Engineer: The target is a zinc ribbon domain-containing protein from Gammaproteobacteria: MTRNNATSSYDCPHCGQSLSQTAHGQQWHCAHCEQDYLERVLCPTCQSPLEVLKACGAVDYFCPQCNSLQSKRQVIYQLQSI

The starting antibody Fv, numbered sequentially along each chain, is: VH: DVQLQESGPSLVKPSQTLSLTCSVTGDSVRVKFWSWIRKFPGNRLEYMGYVLSPDRINYNPSLKSRISITRDTSKNQYYLDLNSVTTEDTATYYCANIPLDYWGQGTLVTVSA VL: DIVLTQSPATLSVTPGNSVSLSCRASQSVIIILHWYQQKSHESPRLLIKYANELQSGIPSRFRGRGRGTRFRLSINSVETEDFGMYFCQQSNDDPRTFGGGTKLEIK

The predicted pose of the binder on its target:
């Protein structure tokens, strides 16, 4: 499952029930399937995982494959089962 | 193809500023965002900080009052300044890119009177 | 800071045998944990990102697994070129931190 922003409204890709966000923020849980997911941020151009860089209260997304910073509004959020 | 190379003094006296340069040769577009890492005697590694731009820097809080990381992209160089050093700052210093897949060879800096 | 504890500190192995190295985090890093190899007189070399993603040019005998606070690096059929230090590193929280390392040495 992918989308262009991080929210608290993911549905489980296996059973369709709502996921709950864990205390760690990037991890989501399906109580029905007892499955955890990592919310990954992907490059909109090549779909490679982005490096998330925090500096001075800002967050930047760097694609090592494209060797470029990516727009926060265009990054792809994807659930990866863990 | 891409090489990072640390340079600077190998011996620094206590209370002085340790200053190092990292130079990038080869395909410098692969090393846009730079980090400093150091390895203490006994193999303990410490991530010191990274620079994205002059106003976008992330320092390890343990070093925040003493560390400065700057860069000159026209020269493909970036710099580490560590103020008020003590013998506990003796370490091998590495520069690396942000994903840490390109590293310099490391330079040993000894802090001794 | 997240503390990464690696065990054992030293692991002696005969080439051809398989080994497993442990990394434990003081709090969850989800899967945002990476493995490096450092041989004597060399710079660290990235082996695995995100717990299990083998990097280009790294032999398939290396395998990572784990999540949360418990991670392992496995080396199937150790070769003589594999001896050296192995470090885990997390980038889930700032500051980014490294484990204390495991020395893999010939038995």
């Amino acid at each position: 499952m992918t989308r262009n922003n991080a929210t608290s409204s993911y549905d489980c890709p296996h059973c369709g029930q709502s996921l709950s966000q864990t205390a760690h923020g990037q991890q989501w849980h399906c109580a029905h399937c007892e499955q955890d997911y990592l919310e990954r941020v992907l490059c909109p151009t090549c779909q490679s995982p982005l490096e998330v860089l925090k500096a001075c209260g800002a967050v930047d997304y760097f694609c090592p494959q494209c060797n470029s910073l990516q727009s926060k509004r265009q990054v792809i959020y994807q659930l990866q089962s863990i | 193809d891409v090489q990072l190379q640390e340079s600077g003094p190998s011996l620094v006296k206590p209370s002085q500023t340790l200053s190092l340069t990292c130079s990038v040769t080869g395909d410098s577009v692969r090393v846009k965002f730079w980090s400093w890492i150091r390895k203490f005697p006994g193999n303990r590694l410490e991530y010191m900080g990274y620079v994205l731009s002059p106003d976008r820097i992330n320092y390890n809080p343990s070093l925040k009052s003493r560390i400065s990381i700057t860069r000159d992209t026209s020269k493909n160089q970036y710099y580490l300044d560590l103020n008020s050093v003590t013998t506990e700052d003796t370490a091998t210093y590495y520069c690396a890119n942000i994903p840490l897949d390109y590293w310099g060879q490391g330079t040993l800096v000894t802090v001794s009177a | 800071d997240i503390v990464l504890t690696q065990s054992p500190a030293t692991l002696s192995v005969t080439p051809g045998n398989s080994v497993s190295l442990s990394c434990r985090a003081s709090q969850s890093v989800i899967i945002i944990l990476h493995w490096y190899q450092q041989k004597s007189h060399e710079s660290p070399r990235l082996l695995i990102k995100y717990a299990n993603e083998l990097q280009s040019g790294i032999p398939s005998r290396f395998r990572g697994r784990g999540r949360g606070t418990r991670f392992r690096l496995s080396i199937n059929s150790v070769e003589t070129e594999d001896f050296g230090m192995y470090f885990c590193q997390q980038s889930n929280d700032d500051p980014r931190t490294f484990g204390g390392g495991t020395k893999l040495e010939i038995k």

Analyst: All structures here are computed, and every verdict on binding comes from a predicted interface score, not a measurement.

Engineer: What happens with heavy-chain Phe33 to Gly and Asp55 to Asn?

Analyst: The mutant is far inferior by the score and has no reliable placement on the target. In the starting design, Phe33 in CDR-H1 rests against target Phe62 and Leu69, while Asp55 only grazes target Cys56. Stripping the ring from that hydrophobic patch is the likelier cause, though the substitutions are not separated.

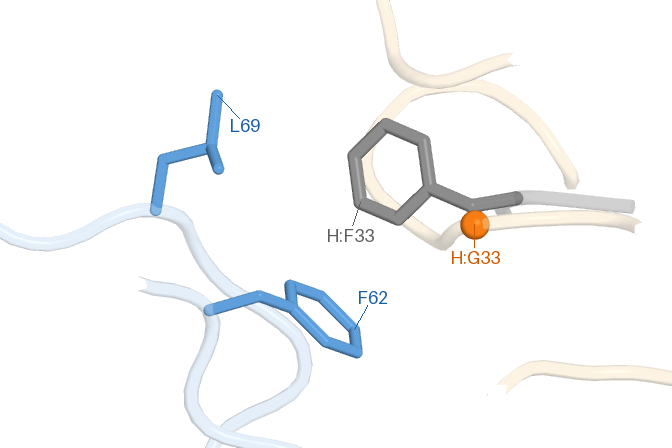
Heavy-chain Phe33 to Gly beside target Phe62 and Leu69, with the old side chain gray, the new one orange and target residues blue. Only one of the repeated predictions is pictured each time, with dashes for its possible hydrogen bonds; a bond that most other predictions lack is treated as absent in the text.

Engineer: How about heavy-chain Arg56 to Tyr, with light-chain Asn92 to Ala and Asp94 to Ser?

Analyst: That is expected to hurt, and the binding geometry becomes uncertain. Arg56 in CDR-H2 forms a salt bridge with target Asp60, which tyrosine cannot reproduce. The two CDR-L3 residues only skim the target near Lys54, but either could share the blame.

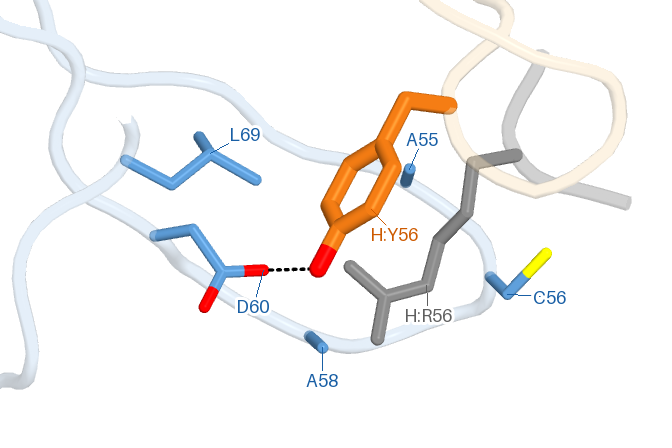
Heavy-chain Arg56 to Tyr near target Cys56, Ala58 and Asp60.

Engineer: And light-chain Ile31 to His alone?

Analyst: It is computed to be strongly unfavorable, with no dependable model of the complex. Ile31 in CDR-L1 nestles against target Leu38 and Ile82. A flat, polar imidazole probably fits those aliphatic neighbors poorly.

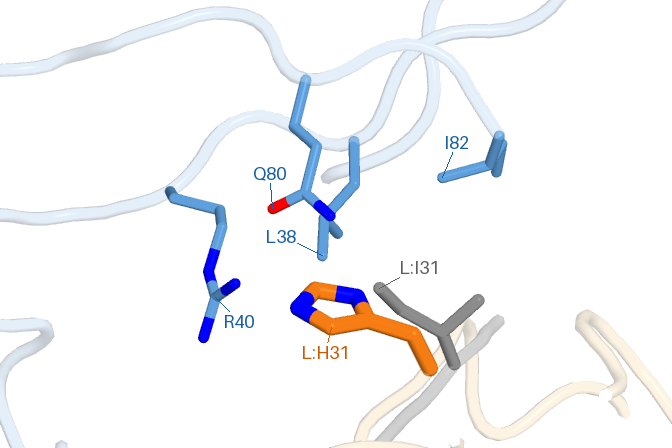
Light-chain Ile31 to His, overlaid on the incumbent's pose, with target Leu38, Arg40, Gln80 and Ile82.

Engineer: What about heavy-chain Pro99 to Ala with light-chain Arg96 to Met?

Analyst: The score is essentially unchanged, so the incumbent stays. Pro99 in CDR-H3 touches target Glu51 and Pro64, whereas alanine keeps only Glu51. Methionine gives up Arg96's hydrogen bond to the backbone of target Val52. Elsewhere, light-chain Ile32 gains contact with target Leu38 as light-chain Ser28 leaves target His24. The lost contacts seem either dispensable or compensated.

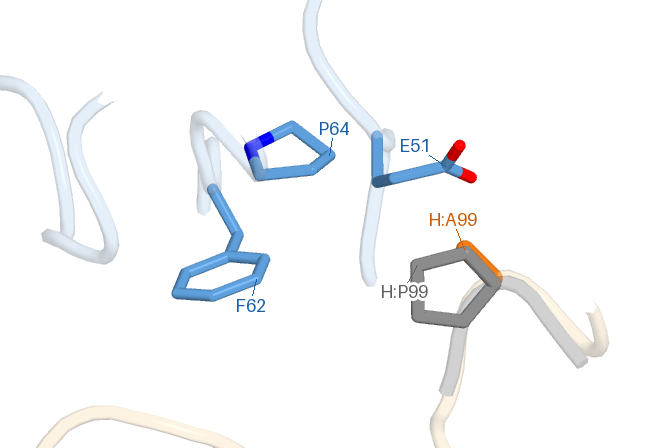
Heavy-chain Pro99 to Ala among target Glu51, Phe62 and Pro64.

Engineer: Suppose the heavy chain takes Phe33 to Leu, Tyr50 to Ser and Asn58 to Leu.

Analyst: This mutant is inferior by the score, and its pose is unresolved. In the incumbent, Tyr50 leans on target Leu53, and both Tyr50 and Asn58 hydrogen-bond to the backbone of target Lys54. Serine is much shorter than tyrosine, leucine's side chain cannot hydrogen-bond, and position 33 loses its ring. Any of these could matter.

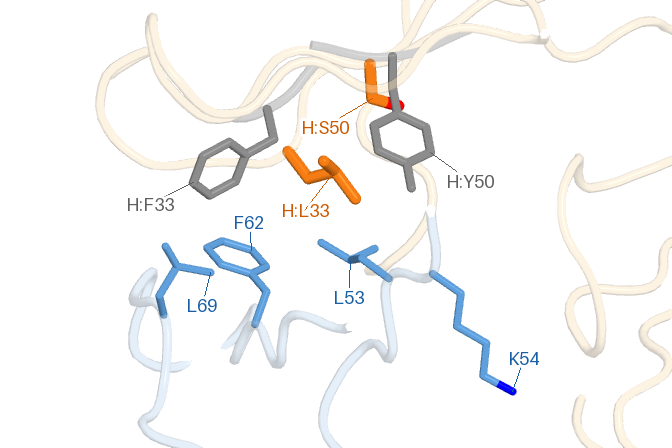
Heavy-chain Phe33 to Leu and Tyr50 to Ser, with target Leu53, Lys54, Phe62 and Leu69.

Engineer: Take heavy-chain Lys32 to Arg, with light-chain Ile32 to Val and Lys49 to Asn.

Analyst: The combination is computed to be unfavorable and yields no trustworthy pose. Lys32 lies against target Asn67, and Ile32 just brushes target Gln26. Lys49, a framework residue, forms a salt bridge with target Glu51. Losing that charge pair is a plausible but unisolated cause.

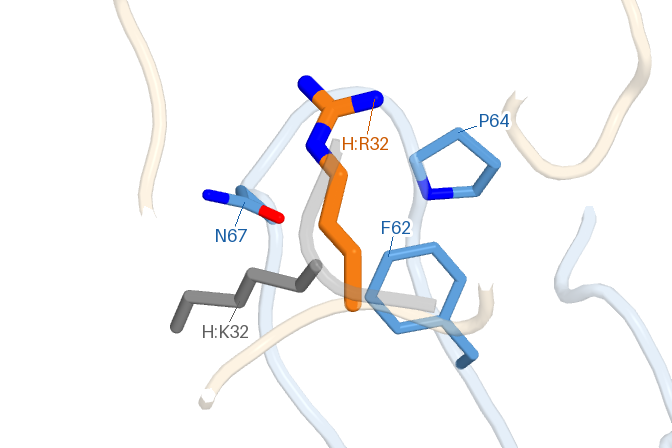
Heavy-chain Lys32 to Arg near target Phe62, Pro64 and Asn67.

Engineer: What do heavy-chain Arg30 to Ser and Ile98 to Val do alongside light-chain Ile32 to Leu?

Analyst: They are expected to hurt badly, and the complex cannot be modelled with confidence. Ile98 in CDR-H3 contacts target Leu53, so a shorter valine may leave a gap. Arg30 and Ile32 make only glancing contact with target Asn67 and Gln26, respectively, but could help shape their loops.

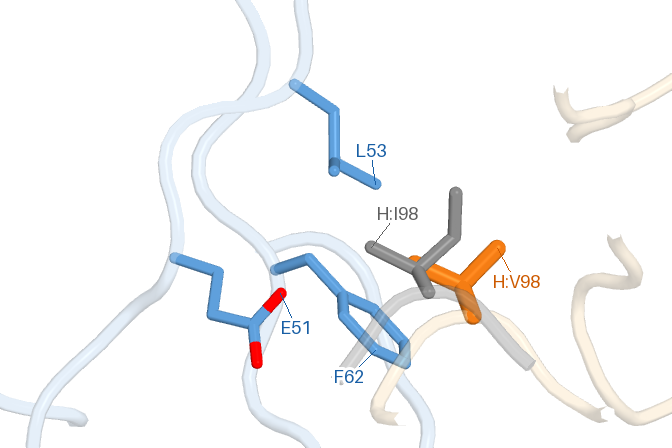
Heavy-chain Ile98 to Val beside target Glu51, Leu53 and Phe62.

Engineer: How does heavy-chain Ile57 to Asp with light-chain Asn92 to Val fare?

Analyst: It is far superior by the score and becomes the incumbent. Where Asn92 only skimmed target Gln26 and Lys54, valine settles against target His24. Light-chain Ser28 trades its packing against His24 for a backbone hydrogen bond to it. Heavy-chain Lys32 gains contact with target Phe62 and a backbone hydrogen bond to target Asn67.

Asp57, like the isoleucine, only grazes target Ala55 and Cys56, but now also approaches Lys54, whose charge may suit it. Both chains appear better seated, though neither substitution can take sole credit.

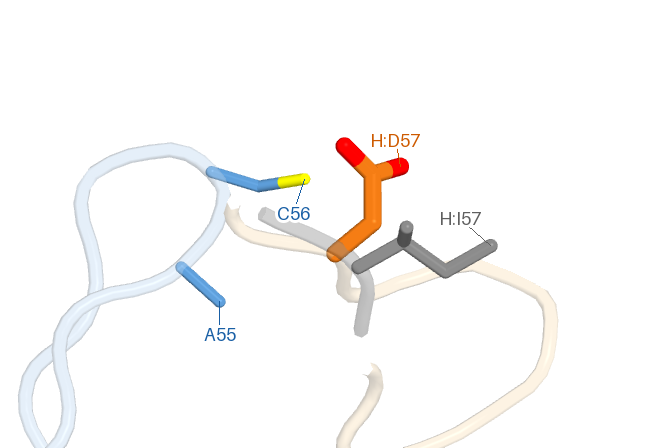
Heavy-chain Ile57 to Asp near target Ala55 and Cys56.

Engineer: From that incumbent, what about light-chain Ile30 to Thr and Arg96 to Tyr?

Analyst: The pair is computed to be very unfavorable, leaving the pose in doubt. Ile30 now sits among target Ala23, His24, Gln26, Gln27 and Leu38, and a smaller, polar threonine probably fills that space poorly. Arg96 only brushes target Glu51, Val52 and Leu53. Methionine was tolerated there in an earlier pair, but a bulky ring might not be.

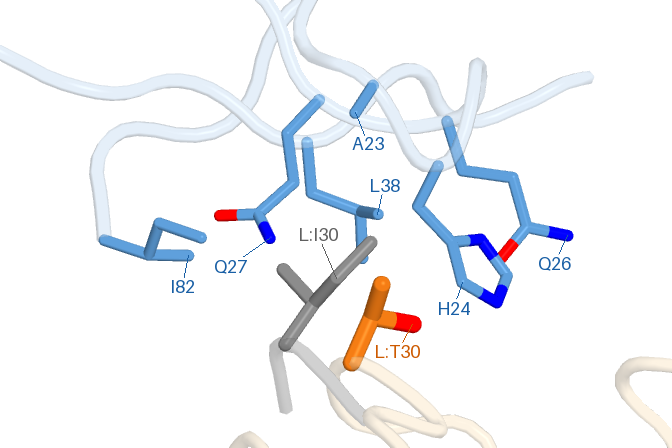
Light-chain Ile30 to Thr among target Ala23, His24, Gln26, Gln27 and Leu38.

Engineer: And light-chain Ile30 to Phe with heavy-chain Pro99 to Gln?

Analyst: By the score, that mutant is inferior. Gln99 keeps proline's contacts with target Glu51 and Pro64 and adds a hydrogen bond to Glu51. Phe30 retains target Gln27 and Leu38 but exchanges Ala23, His24 and Gln26 for Asp36, Tyr37 and Ile82.

Light-chain Ile32 picks up target Gln26, but light-chain Ser28 loses its bond to target His24, and heavy-chain Tyr50 parts from target Leu53. The new contacts may cost more useful ones.

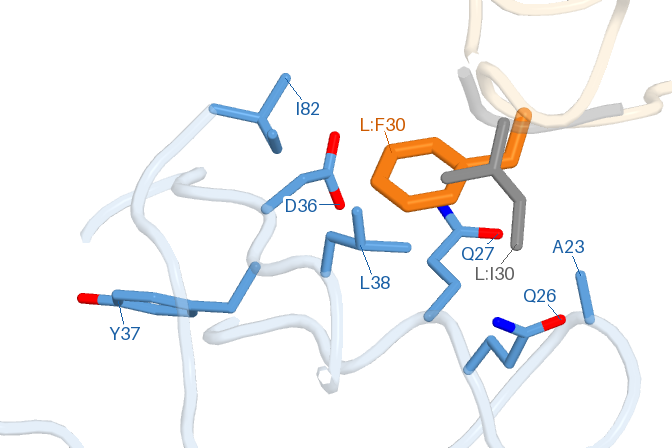
Light-chain Ile30 to Phe with target Ala23, Gln27, Asp36, Tyr37, Leu38 and Ile82.

Engineer: Consider heavy-chain Leu52 to Tyr and Leu100 to Gln, plus light-chain Ser28 to Thr.

Analyst: These are expected to help, and all three enter the incumbent. Tyr52 in CDR-H2 keeps leucine's contacts with target Leu53 and Asp60, reaches Ala55 and hydrogen-bonds to Asp60. Heavy-chain Arg56 gives up its salt bridge with Asp60 and lies against target Ala58. Heavy-chain Phe33 gains target Leu53, and light-chain Tyr50 gains target Leu38.

Thr28 preserves the backbone bond to target His24, and position 100 makes no consistent contact either way. Tyrosine, offering both a ring and a hydroxyl, is the likeliest contributor, although it is not isolated.

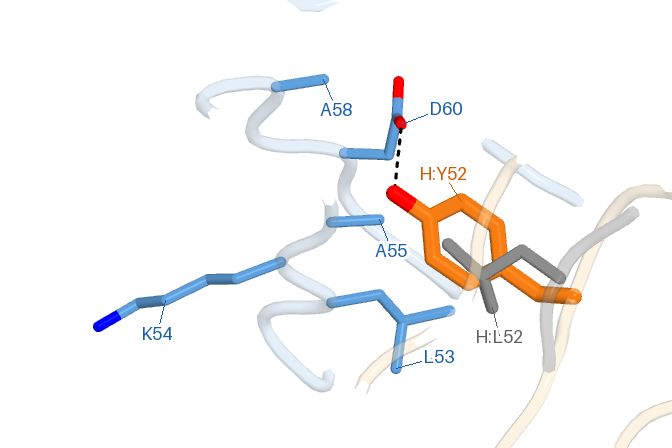
Heavy-chain Leu52 to Tyr beside target Leu53, Ala55, Ala58 and Asp60.

Engineer: What about heavy-chain Phe33 to Tyr with light-chain Asp94 to Glu?

Analyst: The result is far inferior by the score. Tyr33 keeps target Leu53 and Phe62 and hydrogen-bonds to Asp60, but loses Leu69. The salt bridge from heavy-chain Arg56 to Asp60 returns. However, heavy-chain Val29 and Lys32 lose their backbone bonds to target Asn67, and heavy-chain Tyr52 leaves Leu53.

Position 94 still only grazes target Lys54, so I suspect the added hydroxyl shifts CDR-H1. More polar bonds to Asp60 do not guarantee better predicted binding.

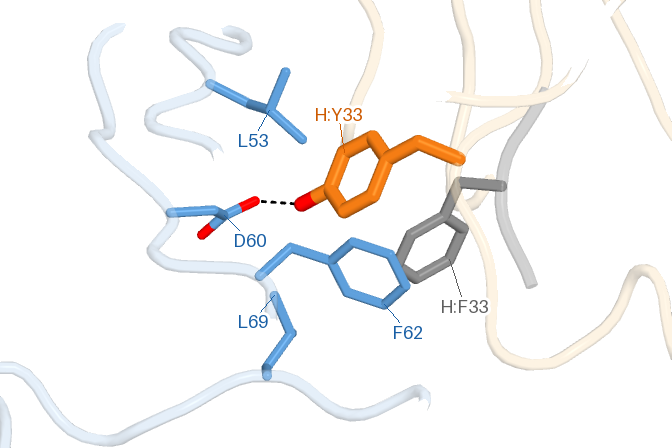
Heavy-chain Phe33 to Tyr with target Leu53, Asp60, Phe62 and Leu69.

Engineer: How do heavy-chain Asn58 to Asp and light-chain Ile32 to Tyr compare?

Analyst: They are expected to hurt severely, and no convincing pose emerges. Asn58 hydrogen-bonds to the backbone of target Lys54, and aspartate lacks its amide donor. Ile32 now rests against target Leu38, where tyrosine may fit badly. Either could be responsible.

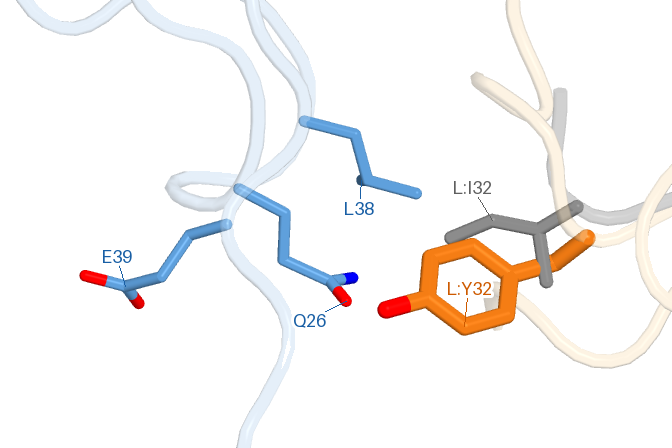
Light-chain Ile32 to Tyr, overlaid on the incumbent's pose, near target Gln26, Leu38 and Glu39.

Engineer: And light-chain Ile30 to Leu together with Ile32 to Leu?

Analyst: That is computed to be strongly unfavorable, with the placement uncertain. Both isoleucines contact target Leu38, and Ile30 also meets Ala23, His24, Gln26 and Gln27. Leucine has similar size and hydrophobicity but branches farther from the backbone, so shape probably matters at one or both positions.

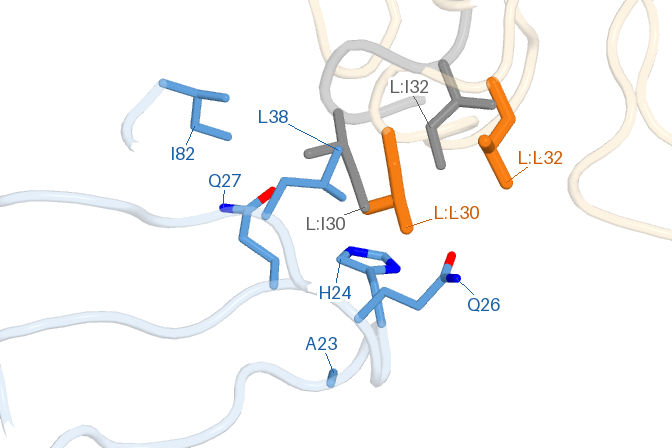
Light-chain Ile30 to Leu and Ile32 to Leu, with target His24, Gln26, Gln27 and Leu38.

Engineer: What does heavy-chain Trp34 to Val do alone?

Analyst: It is superior by the score and replaces the incumbent. Neither residue makes steady contact with the target, and the only gain is heavy-chain Asn58 settling against target Lys54. The contacts do not really explain the result, though an indirect adjustment beside heavy-chain Phe33 is possible.

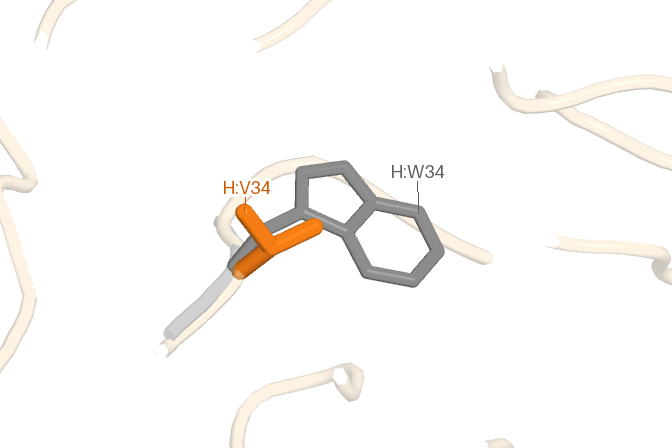
Heavy-chain Trp34 to Val, with no target residue close enough to be drawn.

Engineer: Which design is best overall?

Analyst: This incumbent, which has a confidently predicted interface and is far superior to the start by the score. It carries heavy-chain Trp34 to Val, Leu52 to Tyr, Ile57 to Asp and Leu100 to Gln, plus light-chain Ser28 to Thr and Asn92 to Val.

Its sequence is: VH: DVQLQESGPSLVKPSQTLSLTCSVTGDSVRVKFVSWIRKFPGNRLEYMGYVYSPDRDNYNPSLKSRISITRDTSKNQYYLDLNSVTTEDTATYYCANIPQDYWGQGTLVTVSA VL: DIVLTQSPATLSVTPGNSVSLSCRASQTVIIILHWYQQKSHESPRLLIKYANELQSGIPSRFRGRGRGTRFRLSINSVETEDFGMYFCQQSVDDPRTFGGGTKLEIK

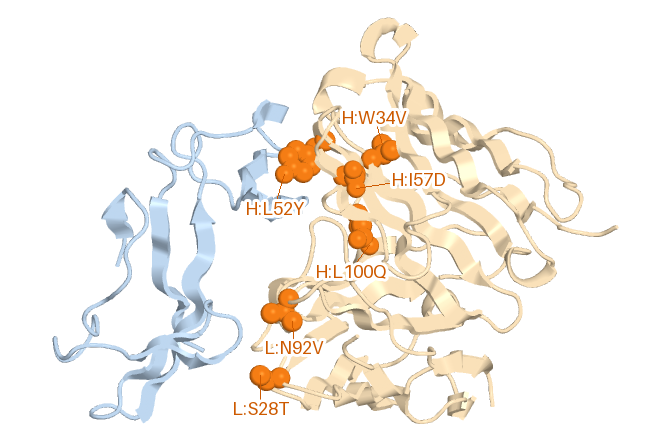
The whole final complex, with the target pale blue, the binder pale orange and side chains that differ from the start as orange spheres.

Engineer: So what does this target want from a binder?

Analyst: The predictions favor two hydrophobic patches bordered by polar bonds. On the heavy chain, Phe33, Tyr50, Tyr52 and Ile98 gather around target Leu53, with Phe33 extending to Phe62 and Leu69. Tyr52 hydrogen-bonds to target Asp60, Tyr50 and Asn58 to the backbone of target Lys54, and Val29 and Lys32 through backbone bonds to target Asn67.

On the light chain, the predictions favor isoleucines at 30, 31 and 32 around target Leu38, with Val92 and Thr28 at target His24. Light-chain Lys49, Glu53 and Arg67 supply opposite charges to target Glu51, Arg40 and Asp36, respectively.

They argue against histidine at light-chain 31 and, less cleanly because substitutions came together, against replacing heavy-chain Phe33 or Asn58, or light-chain Ile30 or Ile32, even with close relatives. Above all, they discourage adding a polar bond at the expense of existing packing and backbone bonds.